An arginine on a helix of the phosphocarrier protein HPr from Chlamydia muridarum stood out in the site covered by this antibody Fv. Its side chain offered both a positive charge to pair with and a long stem to lie against. The structures and outcomes described here are all predictions, with no measured affinities behind them.

Target sequence: MSGGDDLVLHNPVEDGELSAIFMIRNPSGIHVRPAGTIVKLFDGEDCEATFTYLGKTVNARSVMSILMLGASYNGEITVRIKGPSASRVMQKLAEVFNSGFGEL

Starting antibody: VH: QVQLVQSGAEVKKPGSSVKVSCKASGGFSEDEIISWVRQAPGQGLEYLGEVAVPKNNANYNKKFKGRVTITADKSTSTAYMELSSLRSEDTAVYYCARQPSGEDLPSVYLAYWGQGTMVTVSS VL: DVVMTQSPLSLPVTLGQPASISCRSSQSLLDILNENFLNWFQQRPGQSPRRLIYKASTRDSGVPDRFSGSGSGTDFTLKISRVEAEDVGVYYCMQSLKPPFTFGQGTKLEIK

Numbering runs sequentially along each chain. Antibody residues are marked heavy or light, and all others belong to HPr.

In the starting model, the first reference, HPr's Arg33 paired with light Asp31 and lay against light Phe37 and light Leu97. Lys40 formed salt bridges with heavy Asp104 and light Glu35, while the heavy loops covered a hydrophobic patch of Val32, Val63, Met64 and Met68.

Owing to heavy E32L, heavy D104W and light P99T, the complex in the first trial was predicted to weaken. Tryptophan could not keep heavy Asp104's salt bridge to Lys40, and threonine replaced a proline resting on Ser28 and His31. No reliable pose emerged to show which change mattered.

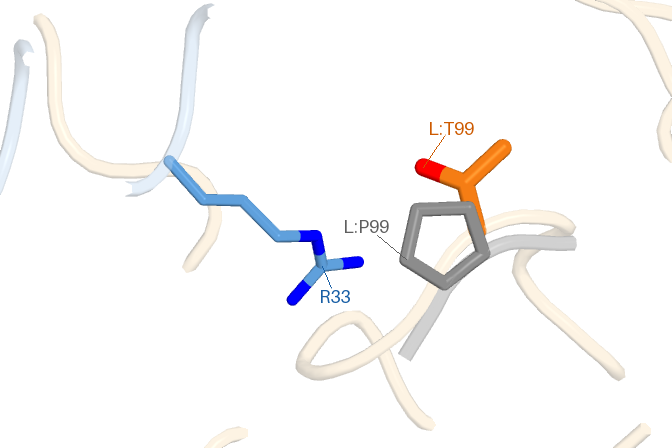
Light P99T near target Arg33, with the old binder laid onto the new pose, the old side chain gray, the new one orange and the target blue. Here and below, any dashes link polar atoms that lie close in one sampled model; the text goes by what most predictions agree on, which may be fewer bonds.

As a result of heavy D31Y, K55V and Y109L, predicted affinity was neither gained nor lost. Heavy Tyr31 still met Met64. Heavy Val55 gave up a hydrogen bond to the Met68 backbone, but removed a positive charge near Lys56 and lay against Leu67 and Met68. Heavy Leu109 only grazed Val32, which the tyrosine had covered. Gains and losses may have cancelled, and the reference stayed.

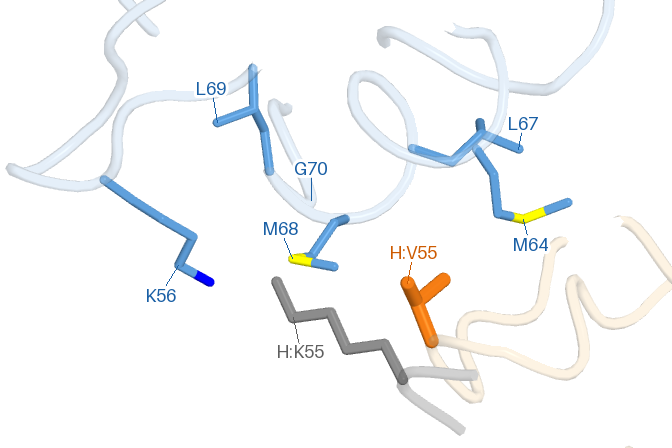
Heavy K55V among target Lys56, Met64, Leu67 and Met68.

Next to the reference, the variant with heavy N57L, D104Y, S107Q and Y109L was predicted to bind worse. It lacked the side chains that had bonded to the Leu67 backbone and bridged from CDR-H3 to Lys40. Those polar losses were a plausible cause, though the new pose was uncertain.

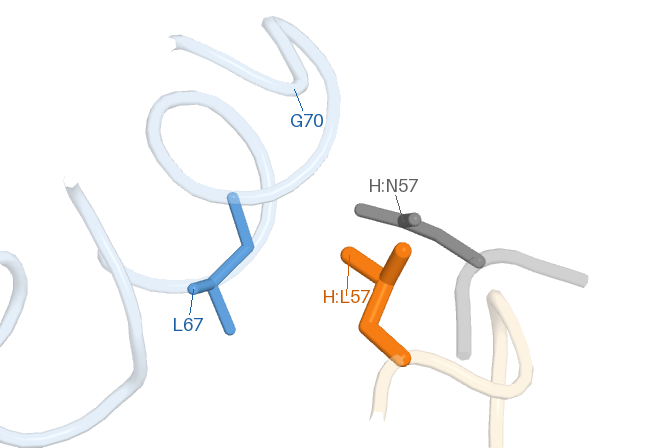
Heavy N57L beside target Leu67 and Gly70.

With heavy E32Q and E50V plus light S96Q and K98H, the modelled complex weakened. Light Lys98 had rested against Glu103, while the other replaced residues only brushed HPr. Without a dependable pose, the cause remained open.

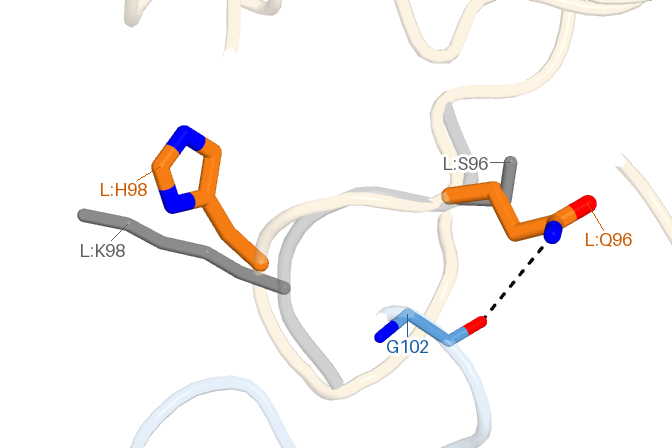
Light K98H and S96Q with target Gly102, the old binder laid onto the new pose.

As a result of heavy D31V alone, predicted affinity fell. This CDR-H1 aspartate had touched Met64, so a hydrophobic replacement might have seemed suitable. Branched valine may have strained the loop, but the model was too uncertain to tell.

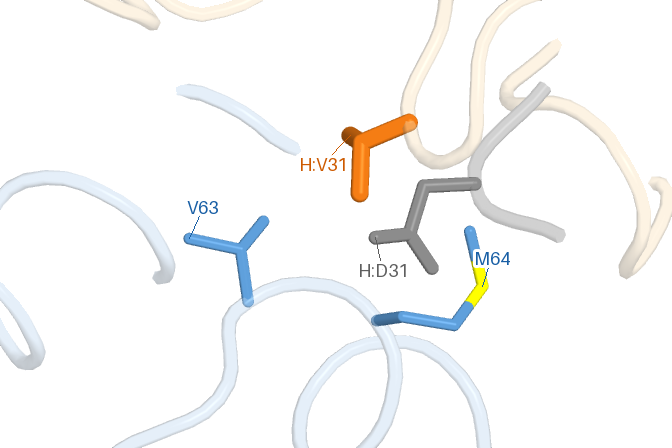
Heavy D31V beside target Val63 and Met64.

Next to the reference, the light L33M, E35D and P99T variant was expected to bind about equally well. Methionine kept a hydrophobic side chain where leucine had met Thr37 and Lys40, and aspartate kept the charge that had paired with Lys40. That similarity might explain the tolerance, although the pose was unresolved. The edits were not retained.

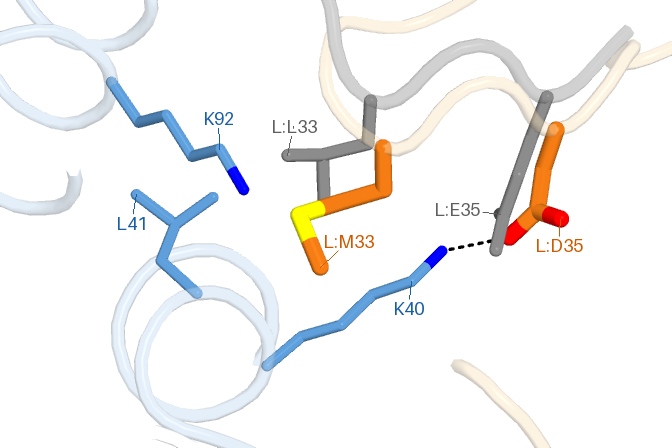
Light L33M and E35D near target Lys40, Leu41 and Lys92, the old binder laid onto the new pose.

Owing to light D31N, I32L, L97Y and K98R, the complex was predicted to weaken. Neutral asparagine could not preserve the salt bridge to Arg33, and the other edits altered residues touching Val96, Arg33 and Glu103. The placement was unreliable, and this trial could not separate their effects.

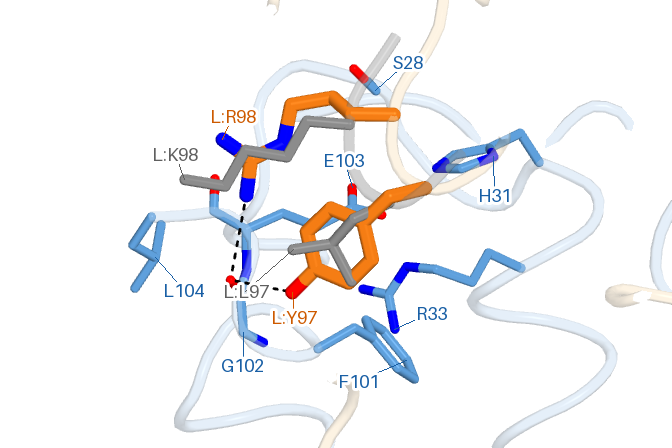
Light L97Y and K98R near target Arg33, Gly102 and Glu103.

As a result of heavy L105G, heavy P106K and light F37Y, computed affinity dropped. The CDR-H3 leucine had covered Val63, and the proline Val32 and Gly36. Glycine and lysine probably loosened the loop and matched this nonpolar surface poorly, though no clear pose confirmed it.

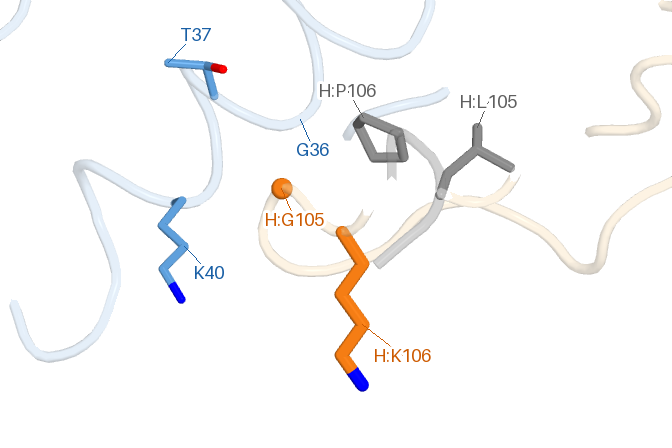
Heavy L105G and P106K near target Gly36, Thr37 and Lys40, the old binder laid onto the new pose.

Compared with the reference, light F37Y on its own was predicted to bind worse. The phenylalanine had lain against Arg33, and tyrosine added only a hydroxyl. That group may have lacked room or a partner, but its position could not be established.

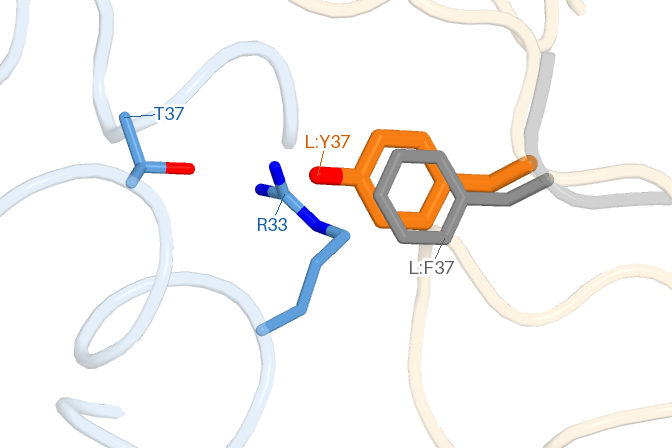
Light F37Y beside target Arg33 and Thr37.

Owing to light K98R, the modelled complex weakened. Arginine preserved the charge of the lysine that had met Glu103, so its broader tip was a possible cause. No trustworthy pose was available to check this.

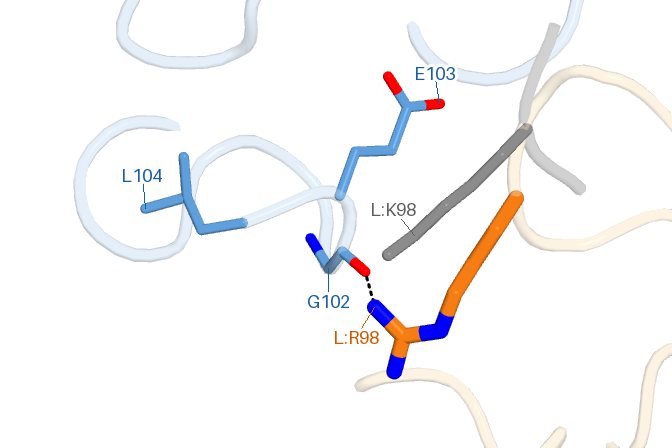
Light K98R beside target Gly102, Glu103 and Leu104.

As a result of light L97F, predicted affinity rose greatly. This CDR-L3 residue kept its backbone hydrogen bond and packing with Arg33, and the ring also reached Gly102 and Glu103. A broad aromatic face probably suited both the arginine and the adjacent loop. Heavy Ile33 lost Val32 and heavy Asn57 lost its bond to Leu67, yet the variant became the reference.

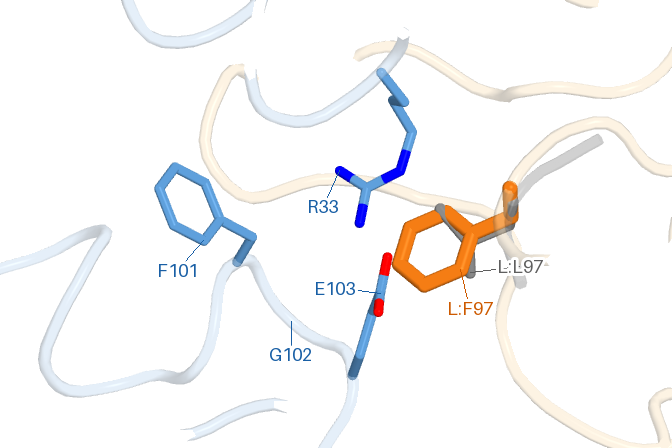
Light L97F among target Arg33, Phe101, Gly102 and Glu103.

Next to this new reference, the light P99L variant was predicted to bind worse. Leucine kept His31 and added Ser28, and heavy Asn56 reached Met68. However, heavy Ile33 and heavy Pro54 left Met64, and heavy Lys55 left Met68. A local gain apparently cost packing across the interface.

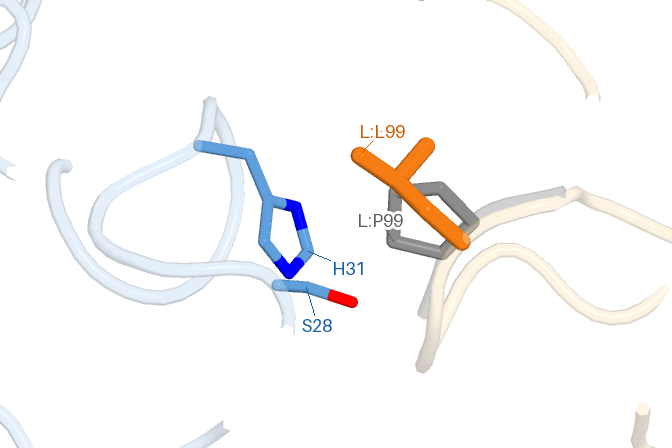
Light P99L beside target Ser28 and His31.

With heavy D31E, heavy P106A and light P99L, the complex was computed to weaken. Heavy Ala106 touched Gly36 instead of Val32, heavy Ile33 shifted from Met64 to Val32, and heavy Leu105 lost Val63. New hydrogen bonds to Leu67 and Lys40 seemingly did not repay the disturbed hydrophobic packing.

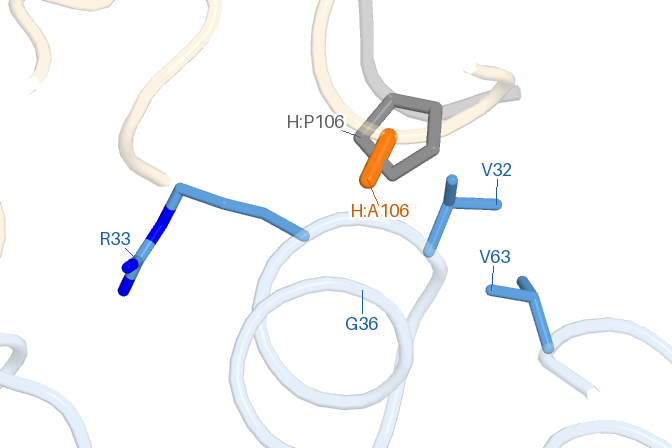
Heavy P106A among target Val32, Arg33, Gly36 and Val63.

As a result of light L33F, S96L, P99L and F101Y, a little predicted affinity was gained. Light Phe33 in CDR-L1 kept Thr37 and Lys40 and extended to Leu41. Light Leu99 added Ser28, while light Leu96 and light Tyr101 only skimmed HPr. Light Lys55 no longer sat near the like charge of Lys40, though light Phe97 lost Glu103. No edit could be credited alone, and all four entered the reference.

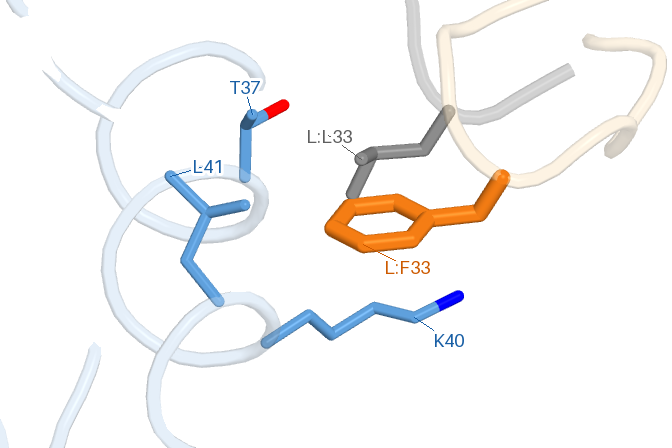
Light L33F beside target Thr37, Lys40 and Leu41.

Against that reference, the variant with heavy D31E, heavy K55V and light N34G was predicted to bind better. Heavy Val55 in CDR-H2 met both Met64 and Met68, where lysine had met only Met68, and heavy Ile33 regained Val32. Heavy Glu31 scarcely reached Met64, and light position 34 made no lasting contact before or after. Valine plausibly suited the methionines, although its earlier combination had brought no net gain. All three edits were carried forward.

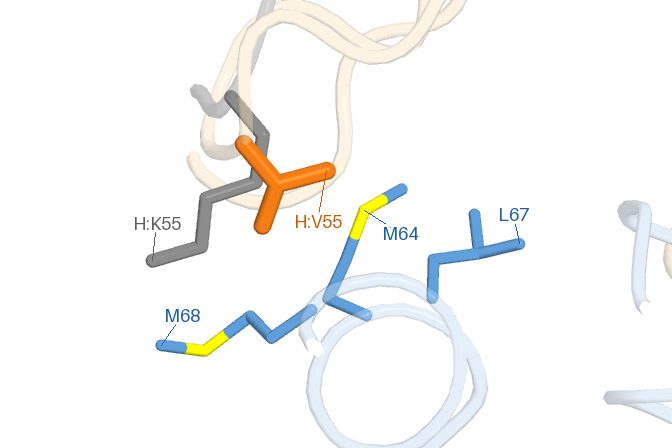
Heavy K55V beside target Met64, Leu67 and Met68.

Owing to light F33E, the modelled complex weakened sharply. Glutamate still touched Lys40 but formed no salt bridge, and it lost Thr37 and Leu41. Heavy Pro106 also slid off Val32 and Arg33. Since leucine, methionine and phenylalanine had all been tolerated here, nonpolar bulk appeared to matter more than an opposite charge.

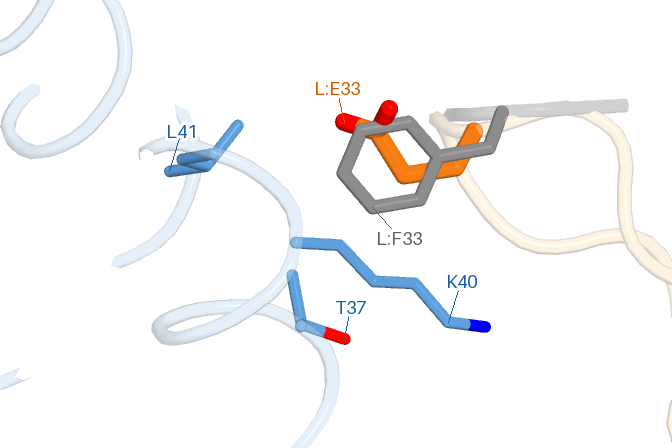
Light F33E beside target Thr37, Lys40 and Leu41.

As a result of heavy I33F and A52L plus light F97Q and L99Q, much predicted affinity was lost. The larger heavy residues may have crowded Met64, while the glutamines replaced the ring against Arg33 and the leucine against Ser28 and His31. With no credible pose, these explanations stayed tentative.

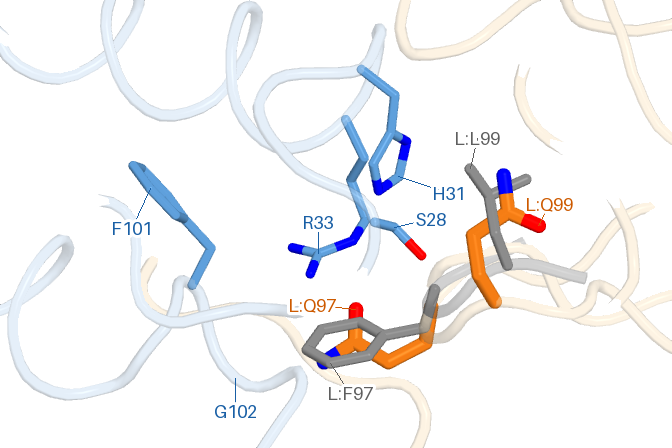
Light F97Q and L99Q near target Ser28, His31, Arg33 and Gly102.

The best design overall carried heavy D31E and K55V with light L33F, N34G, S96L, L97F, P99L and F101Y. It was predicted to bind far better than the start, and its interface was modelled with confidence.

Final antibody: VH: QVQLVQSGAEVKKPGSSVKVSCKASGGFSEEEIISWVRQAPGQGLEYLGEVAVPVNNANYNKKFKGRVTITADKSTSTAYMELSSLRSEDTAVYYCARQPSGEDLPSVYLAYWGQGTMVTVSS VL: DVVMTQSPLSLPVTLGQPASISCRSSQSLLDIFGENFLNWFQQRPGQSPRRLIYKASTRDSGVPDRFSGSGSGTDFTLKISRVEAEDVGVYYCMQLFKLPYTFGQGTKLEIK

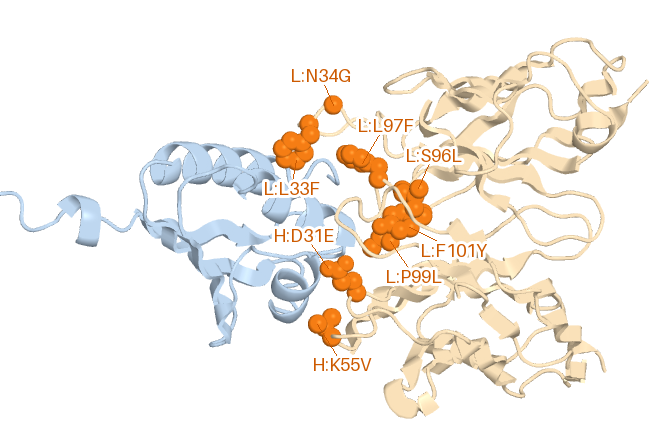
The whole final complex, with the target pale blue, the binder pale orange and side chains that differ from the start as orange spheres.

The predictions favored phenylalanines around HPr's Arg33: one at light 97, the clearest single gain, and one at light 37. They favored a large nonpolar residue at light 33 against Thr37, Lys40 and Leu41, with an acid at light 35 pairing with Lys40 and a lysine at light 98 beside Glu103. Over Val32, Met64 and Met68, the preferred design presented a hydrophobic surface of heavy Ile33, Ala52, Pro54, Val55, Pro106 and Tyr109.

The predictions disfavored glutamate at light 33, tyrosine at light 37, arginine at light 98 and valine at heavy 31, as well as the combinations that replaced heavy Asp104 or heavy Pro106. Leucine at light 99 was accepted only alongside other light-chain edits. Overall, they favored extending nonpolar contact around Arg33 and Lys40 while keeping the heavy chain seated on the methionines.